Side-chain substitutions in a minibinder against a HAD family hydrolase

The starting design was a 65-residue minibinder with three helices, modelled with its first and third helices lying against a HAD family hydrolase from Chloroflexota. All structures and binding effects described here were predicted by computer, and none was measured in an experiment.

Target sequence, possibly one domain of the protein: MIKAIFFDAAGILYTRSGTTEEFANKTLKEKGYATEISVEEMEKQLKLRSKANEGSISHDVYWDQWLSMRKVTDPDQRKMLTAEIVNYSNAIQPMPGAKEALAQLKQKGIPMGIITDTMYPLEWKMRRLEKAGVAEFIDIVACSTDLGAHKPDPLVYSYAIQQAKLTPEETAFVGHLGVELEGAQKAGMTTIAINHDEGTKADFFCNSLLDLPSLSIFQIN

Starting binder sequence: MDDSDLSKEEQEELRREFIRAIIEAMQQGDAGEVLKKLGREFNGNRRLRYVVDHLRSEFRQLMYD

In silico complex, binder last:
Amino acid sequence: MIKAIFFDAAGILYTRSGTTEEFANKTLKEKGYATEISVEEMEKQLKLRSKANEGSISHDVYWDQWLSMRKVTDPDQRKMLTAEIVNYSNAIQPMPGAKEALAQLKQKGIPMGIITDTMYPLEWKMRRLEKAGVAEFIDIVACSTDLGAHKPDPLVYSYAIQQAKLTPEETAFVGHLGVELEGAQKAGMTTIAINHDEGTKADFFCNSLLDLPSLSIFQIN
Amino acid sequence: MDDSDLSKEEQEELRREFIRAIIEAMQQGDAGEVLKKLGREFNGNRRLRYVVDHLRSEFRQLMYD
Repeated sequence: MIKAIFFDAAGILYTRSGTTEEFANKTLKEKGYATEISVEEMEKQLKLRSKANEGSISHDVYWDQWLSMRKVTDPDQRKMLTAEIVNYSNAIQPMPGAKEALAQLKQKGIPMGIITDTMYPLEWKMRRLEKAGVAEFIDIVACSTDLGAHKPDPLVYSYAIQQAKLTPEETAFVGHLGVELEGAQKAGMTTIAINHDEGTKADFFCNSLLDLPSLSIFQIN
Repeated sequence: MDDSDLSKEEQEELRREFIRAIIEAMQQGDAGEVLKKLGREFNGNRRLRYVVDHLRSEFRQLMYD
């Protein structure tokens, strides 16, 4: 019997019409910058993103380097563009049905939390959850920058399970990325996939958050 | 995930090849479709699964924050 549920945040509880990276590239193209980067530069960018998600560098450092790789050589211009990109990253929309689904789960007496990667302060992530109408339902937070690790590192799942004071088998993880769902499965959590790519493996699959409260694993005898 | 029977050097070379393809797709506007295609074409290939799955995850992290 599942006694606690942990959600990924972005792509599950809230969404955006486009990605922040796509917005940044489009913005640079509109301003006349070349946006092409080498394979080596992309590998560096991926490493920097992982460091930012771990809290080893700030999001300001991440975007400064991202822009520098794309030949935005003026530091004042990089600062201005970073602010524009960050502002776009905060323009989220609630995932349809998120508030209703989490309210139904709360009515069943099921504690809820998040396991989230972010390169931004946790406070900003919590403001996004308020905009999505779900912050009031979140009791436990496993945040990558606070933990110094990001999904699928076992640490983030084990931390969440420990905070719930449950066995791994009494917990569920709701996500959309196969590698992150696999990480939860290896930690002993039940896995539920929503908004996922074809071929994703999980114990359960939902079309939307509104399907969650009706899953057999959440039924009260 | 299955253990890869590719060497570290083979995995790194293959990773760079896929990164080049994704960079080209990003110039066309939506790397998400390229990442889905990689998943479909290579997901069942145990030699490539480790590289493809981890690369897809890294690029998906750029998309979701």

On helix 1, binder I19 and I23 rested against target V39 and M42, while binder R15 formed a salt bridge with target E43. On helix 3, binder F59 and L62 shared target L46, and binder R56 and R60 both paired with target D197. At the binder's C-terminal end, Y64 met target A10, G11 and H176, and D65 paired with target R16 and R49. Each variant was built from, and compared with, the best design at that point, called the working design. Substitutions always refer to the binder.

The substitution L62→I, in helix 3, was predicted to be tolerated. Leucine had touched target E21, L46 and R49, whereas isoleucine, which branches closer to the backbone, kept only E21. The reduced packing carried no evident cost here, but with nothing gained, the starting design remained the working design.

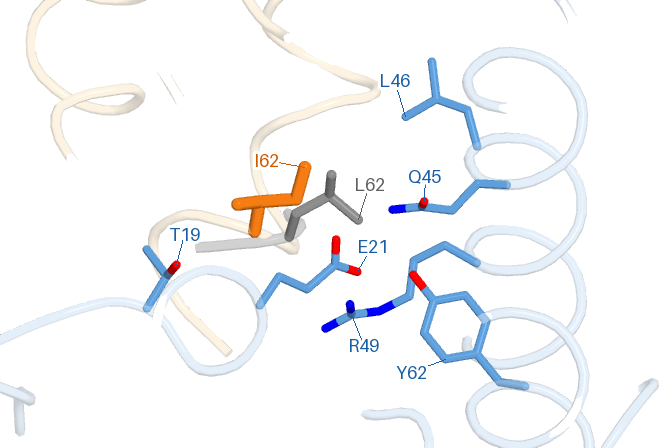
Binder L62→I is shown with the old side chain in gray, the new one in orange, and target residues including E21, L46 and R49 in blue. Only one of the repeated predictions is pictured each time, with dashes for its possible hydrogen bonds; the text follows the consensus of the predictions, so the two can differ.

With R15→L in helix 1, predicted binding was far weaker. Leucine could not replace the arginine's salt bridge to target E43, and the variant could not be placed reliably on the target. The charge pair may have anchored helix 1, and R15 was kept.

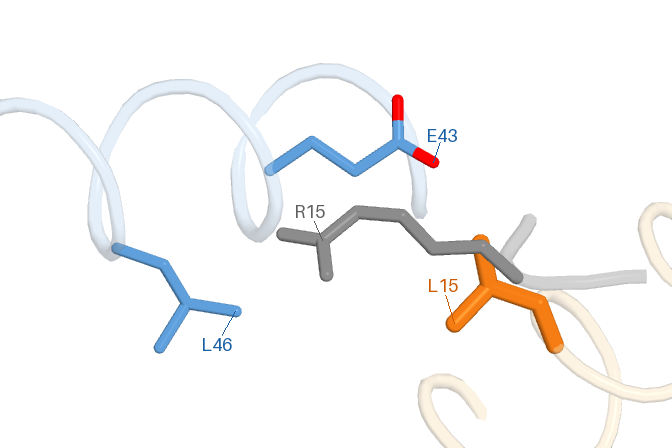
Binder R15→L is shown beside target E43 and L46.

A variant combining R20→K, G29→E, E58→R and L62→N was a much poorer predicted binder. Binder R20 had touched target V39, the loop residue G29 had grazed target E22, and binder E58 and L62 had both rested on target L46. No dependable binding arrangement emerged. Reversing a charge and adding a polar amide beside that leucine may have hurt, but the four effects could not be separated, and none of the changes was kept.

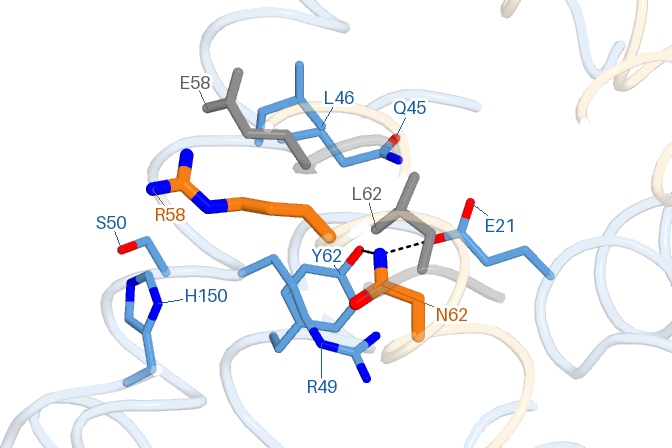
Binder L62→N and E58→R are shown with target E21, L46 and R49.

D30→N, in helix 2, left predicted binding about the same. Neither the acid nor its amide held a lasting contact with the target. Elsewhere, binder Q61 lost its hydrogen bond to target D117 and binder E12 came near the similarly charged target E43, apparently at little cost. The working design kept D30.

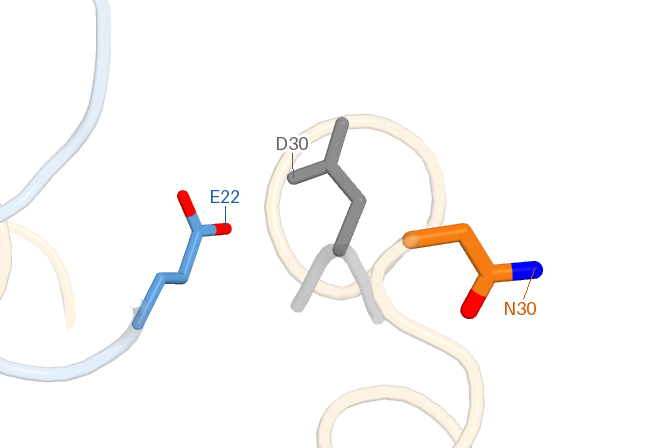
Binder D30→N is shown near target E22.

Together, M26→L, Q27→E, R60→D and Y64→A were predicted to be severely damaging and were discarded. Binder M26 had lain against target M42, and binder Q27 had hydrogen-bonded to target T35. In helix 3, an acid replaced a positive partner of target D197, and alanine removed the ring that met target A10, G11 and H176. Either could have mattered, but the variant's placement was too uncertain to show new contacts.

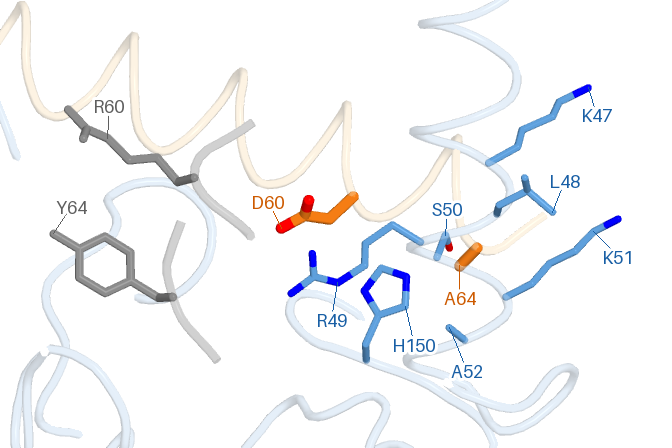
Binder Y64→A and R60→D are shown with the variant laid onto the earlier design's pose, with target R49, K51 and H150 among the residues drawn.

The helix 3 substitution R56→L was expected neither to help nor to hurt. The salt bridge to target D197 disappeared, leucine found no stable partner, and the bond from binder Q61 to target D117 was again lost. Binder R60 also paired with D197, which may have made R56 dispensable. The change was not adopted.

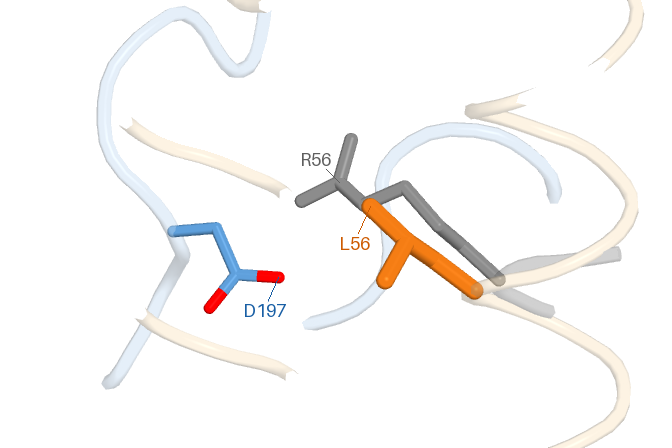
Binder R56→L is shown with target D197.

R20→L, F59→H, L62→W and Y64→K, made at once, were predicted to diminish binding sharply. The original residues had packed against target V39, M42, L46 and H176, among others, and the variant found no convincing position. Helix 3 had received a more polar ring, a much bulkier side chain and a charge in place of an aromatic, any of which might have spoiled its fit. The working design stood.

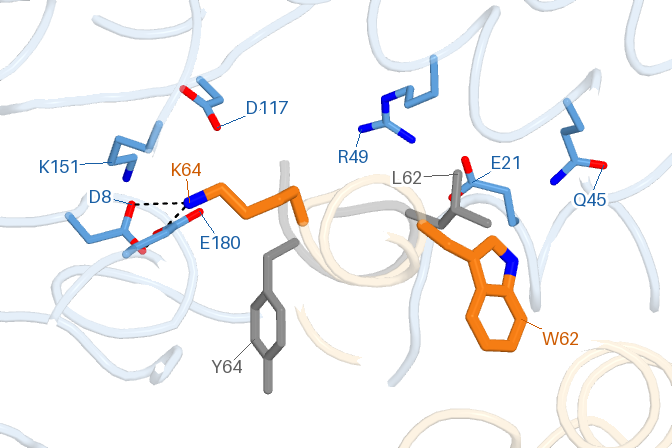
Binder Y64→K and L62→W are shown with target E21, R49, D117 and K151.

Predicted binding was essentially unchanged by M63→L, near the end of helix 3. Leucine sat against target T19 as methionine had, suggesting that either nonpolar side chain could serve. A new salt bridge from binder R16 to target E40 brought no clear benefit, and the variant was set aside.

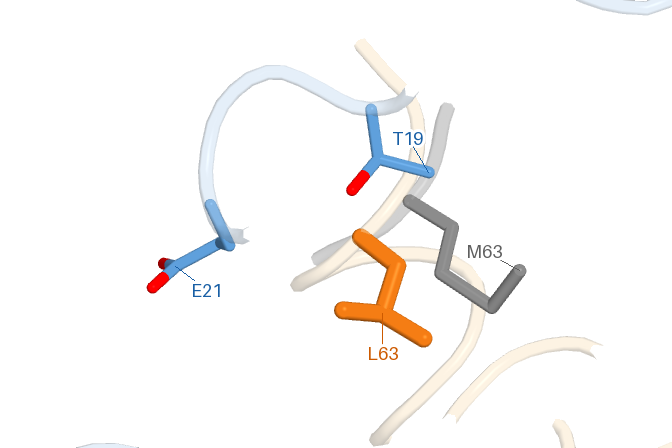
Binder M63→L is shown beside target T19 and E21.

F59→Y, also in helix 3, was expected to hurt. Phenylalanine had packed against target M42 and L46, but tyrosine only brushed L46, and binder Q61 lost its hydrogen bonds to target R49 and D117. New helix 1 contacts did not compensate. The added hydroxyl probably suited this nonpolar patch poorly, so F59 stayed.

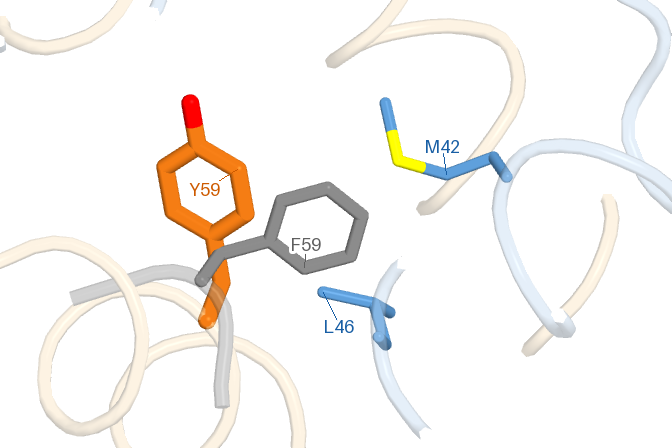
Binder F59→Y is shown with target M42 and L46.

The variant carrying M26→V, K36→N, R60→F and M63→H was a poorer predicted binder and was not kept. The shorter valine lost target M42, and asparagine, like lysine, hardly reached target D197. Phenylalanine still touched target L177 but could not form the salt bridge to D197. Histidine added a hydrogen bond to target T19 and packing against target E21. The losses seemed to outweigh these gains, although no single substitution could be blamed.

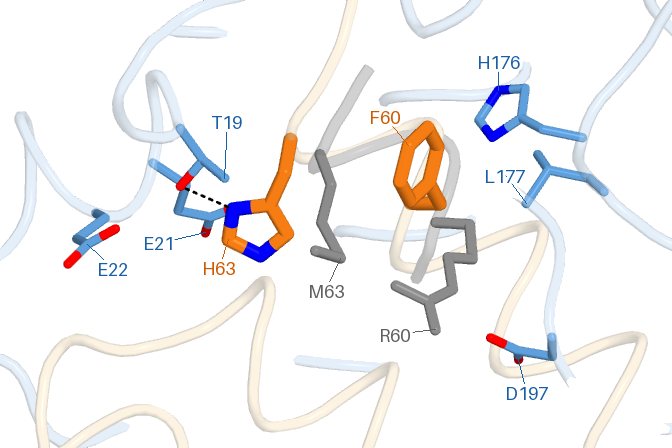
Binder M63→H and R60→F are shown with target T19, E21, L177 and D197.

On its own, R60→T in helix 3 was predicted to be tolerated. Threonine preserved the contact with target L177 while giving up the salt bridge to target D197. In this setting, either arginine facing D197 appeared individually replaceable. The working design retained R60.

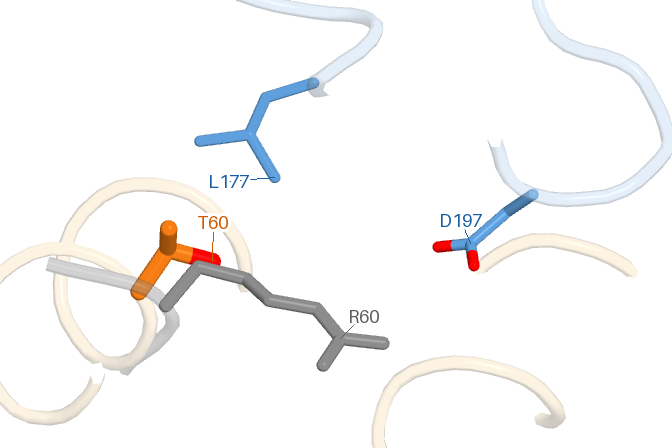
Binder R60→T is shown with target L177 and D197.

K36→F, in helix 2, was predicted to boost binding. Lysine had only skimmed target D197, whereas phenylalanine packed against D197 and E198, and its backbone hydrogen-bonded to that of E198. Binder R49 and R56 also gained hydrogen bonds to the backbones of target G199 and E198, respectively. Even acidic residues offer carbon surface, and a ring lying on it may have settled this target loop against the binder. F36 entered the working design.

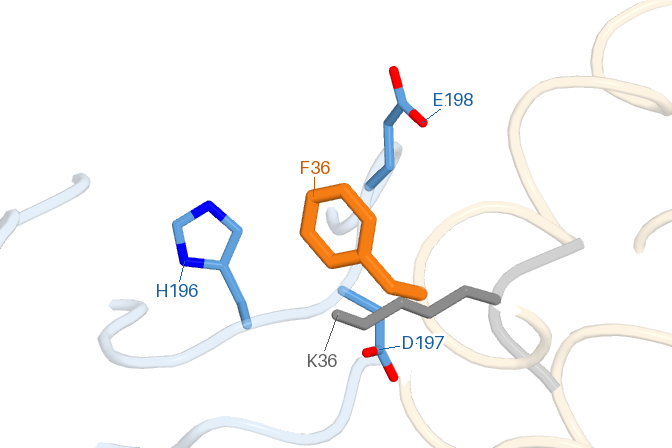
Binder K36→F is shown beside target H196, D197 and E198.

When L62→I was made in this new background, predicted binding was weaker. Isoleucine touched target E21 and L46 but lost target R49. Farther away, binder F36 lost both its packing and its backbone bond with target E198. A small change in helix 3 may thus have shifted the binder enough to disturb contacts that the starting design never had. Leucine stayed.

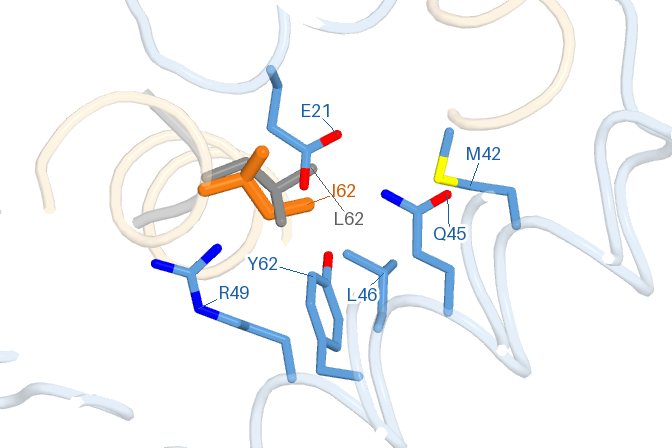
Binder L62→I is shown with target E21, M42, L46 and R49.

S57→H, in helix 3, was predicted to be advantageous. Serine had touched only target V179, while histidine packed against target L177, V179 and E180 and hydrogen-bonded to E180. A larger ring with polar nitrogens plausibly suited this mixed nonpolar and acidic surface. H57 joined F36 in the working design.

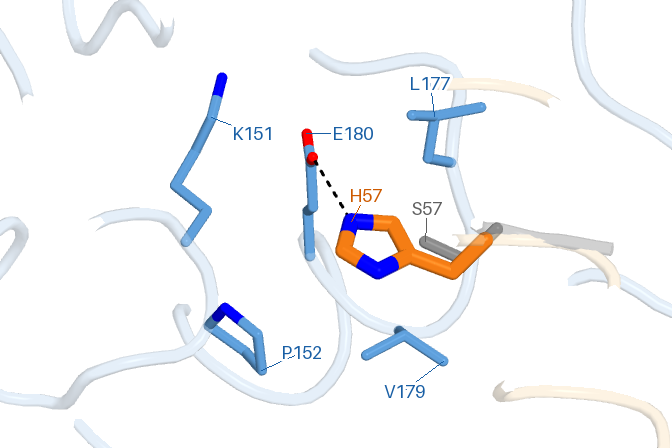
Binder S57→H is shown with target L177, V179 and E180.

The combination of M26→I, R49→Y, L62→I and M63→L gave a better predicted binder. In helix 1, I26 lay on target E21 and E22 instead of M42, and neighbouring binder Q27 gained hydrogen bonds to target N25 and K29. In helix 3, I62 held target E21, L46 and R49, while L63 kept target T19 and added a backbone hydrogen bond with target T20. Binder Y49 had no persistent contact, where arginine had grazed target G199. Neither L62→I nor M63→L had helped alone in earlier backgrounds, and the gain could be credited only to the set. All four were carried forward.

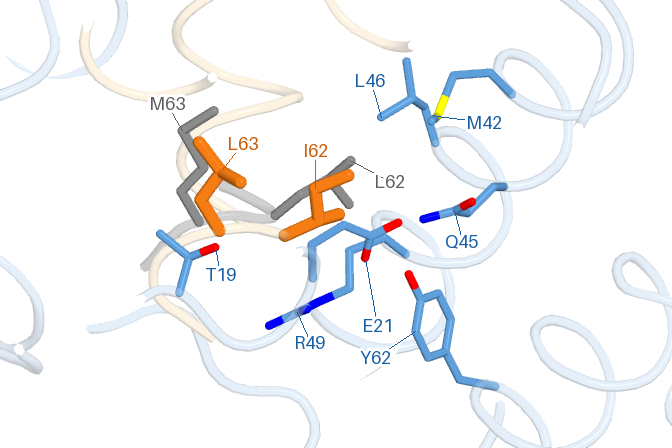
Binder L62→I and M63→L are shown with target T19, E21, L46 and R49.

Repeated in this working design, R60→T was predicted to diminish binding greatly. As before, threonine kept target L177 and lost the salt bridge to target D197. This time, however, binder F36 and R40 also lost their hold on target E198, and new polar contacts elsewhere did not make up for it. R60 had perhaps come to support a wider network on that loop, and it was retained.

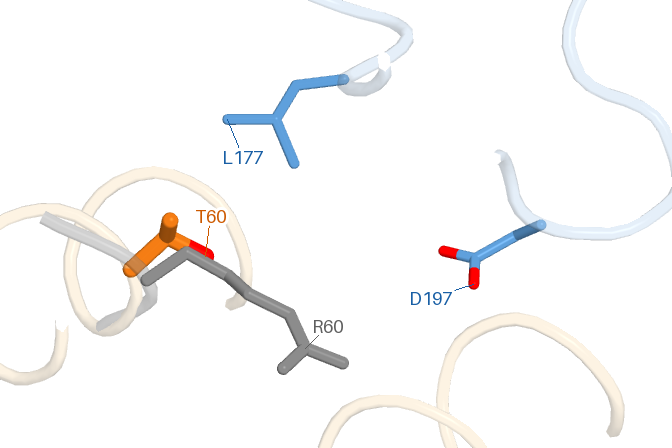
Binder R60→T is shown beside target L177 and D197.

With F36→R in helix 2, predicted binding was weaker. Arginine scarcely reached target D197, and the ring's packing and the backbone bond to target E198 were gone, as were the bonds from binder R40 and R56 to E198. A positive charge might seem a natural match for an acidic loop, but neither arginine nor the original lysine engaged it from this position. F36 stayed.

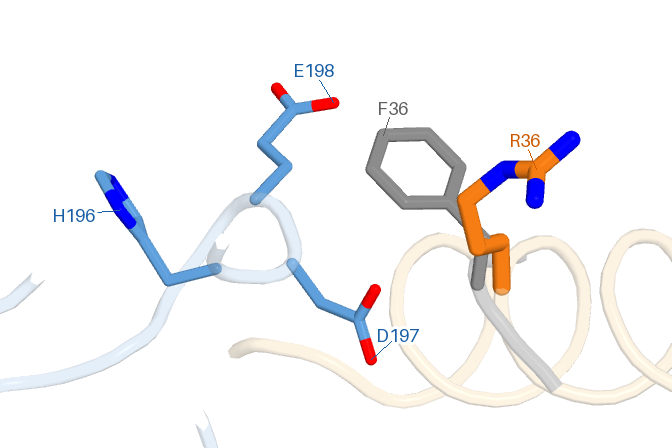
Binder F36→R is shown with target H196, D197 and E198.

I26→G, F36→Q, H57→L and L63→Q together were expected to hurt badly. Glycine lost target E21 and E22, and binder Q36 made only glancing contact with target D197. Leucine still covered target V179 and E180 but could not make histidine's hydrogen bonds to E180 and the backbone of target K151. Binder Q63 kept target T19 but lost the backbone bond with target T20. The damage may have accumulated across these sites, and the variant was dropped.

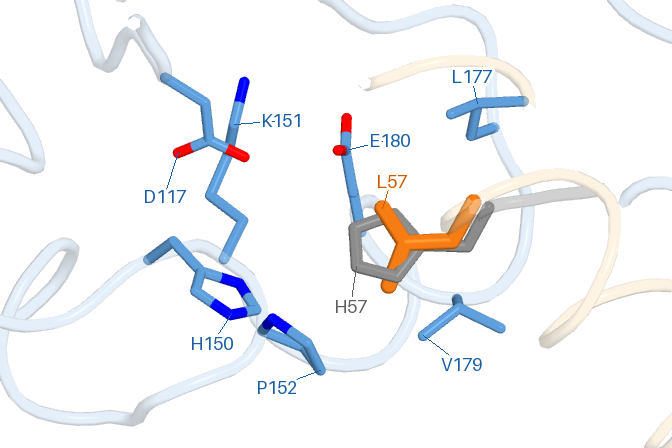
Binder H57→L is shown with target K151, V179 and E180.

The best design overall therefore carried M26→I, K36→F, R49→Y, S57→H, L62→I and M63→L. Its predicted binding was far stronger than that of the starting design, and its interface was modelled with confidence.

Final binder sequence: MDDSDLSKEEQEELRREFIRAIIEAIQQGDAGEVLFKLGREFNGNRRLYYVVDHLRHEFRQILYD

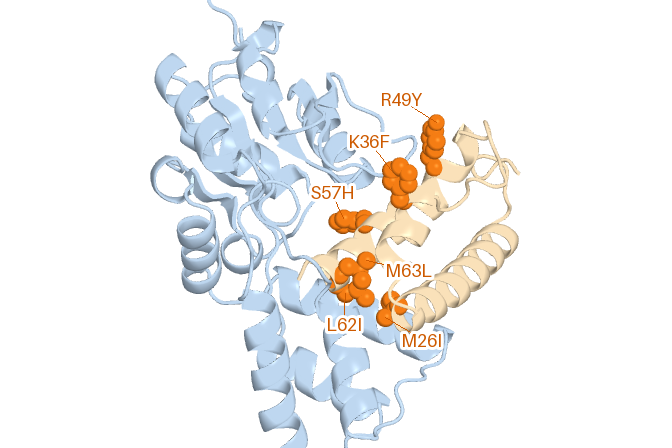
The whole final complex is shown with the target in pale blue, the binder in pale orange, and the side chains that differ from the start as orange spheres.

The predictions favored a binder that covered target V39, M42 and L46 with nonpolar side chains, supplied by binder I19, I23, F59 and an aliphatic residue at 62, where the choice between leucine and isoleucine depended on the background. Beside this patch, they favored binder R15 opposite target E43. The clearest individual gains came from an aromatic ring at binder 36, lying on target D197 and E198, and a histidine at 57 that both packed and hydrogen-bonded at target E180. Binder R40, R56 and R60 supplied the positive charges for the acidic loop. Aliphatic residues at binder 26 and 63, hydrogen bonds from Q27 and Q61, and the terminal Y64 and D65 completed the modelled interface, though their separate contributions were not established.

The predictions argued against leucine at binder 15, a hydroxyl on the ring at 59, and flexible polar or charged side chains at 36. They also argued against giving up R60 in the more developed interface. Once binder F36 had engaged target E198, every variant that broke that contact was a poorer predicted binder, even when its substitution had been tolerated earlier.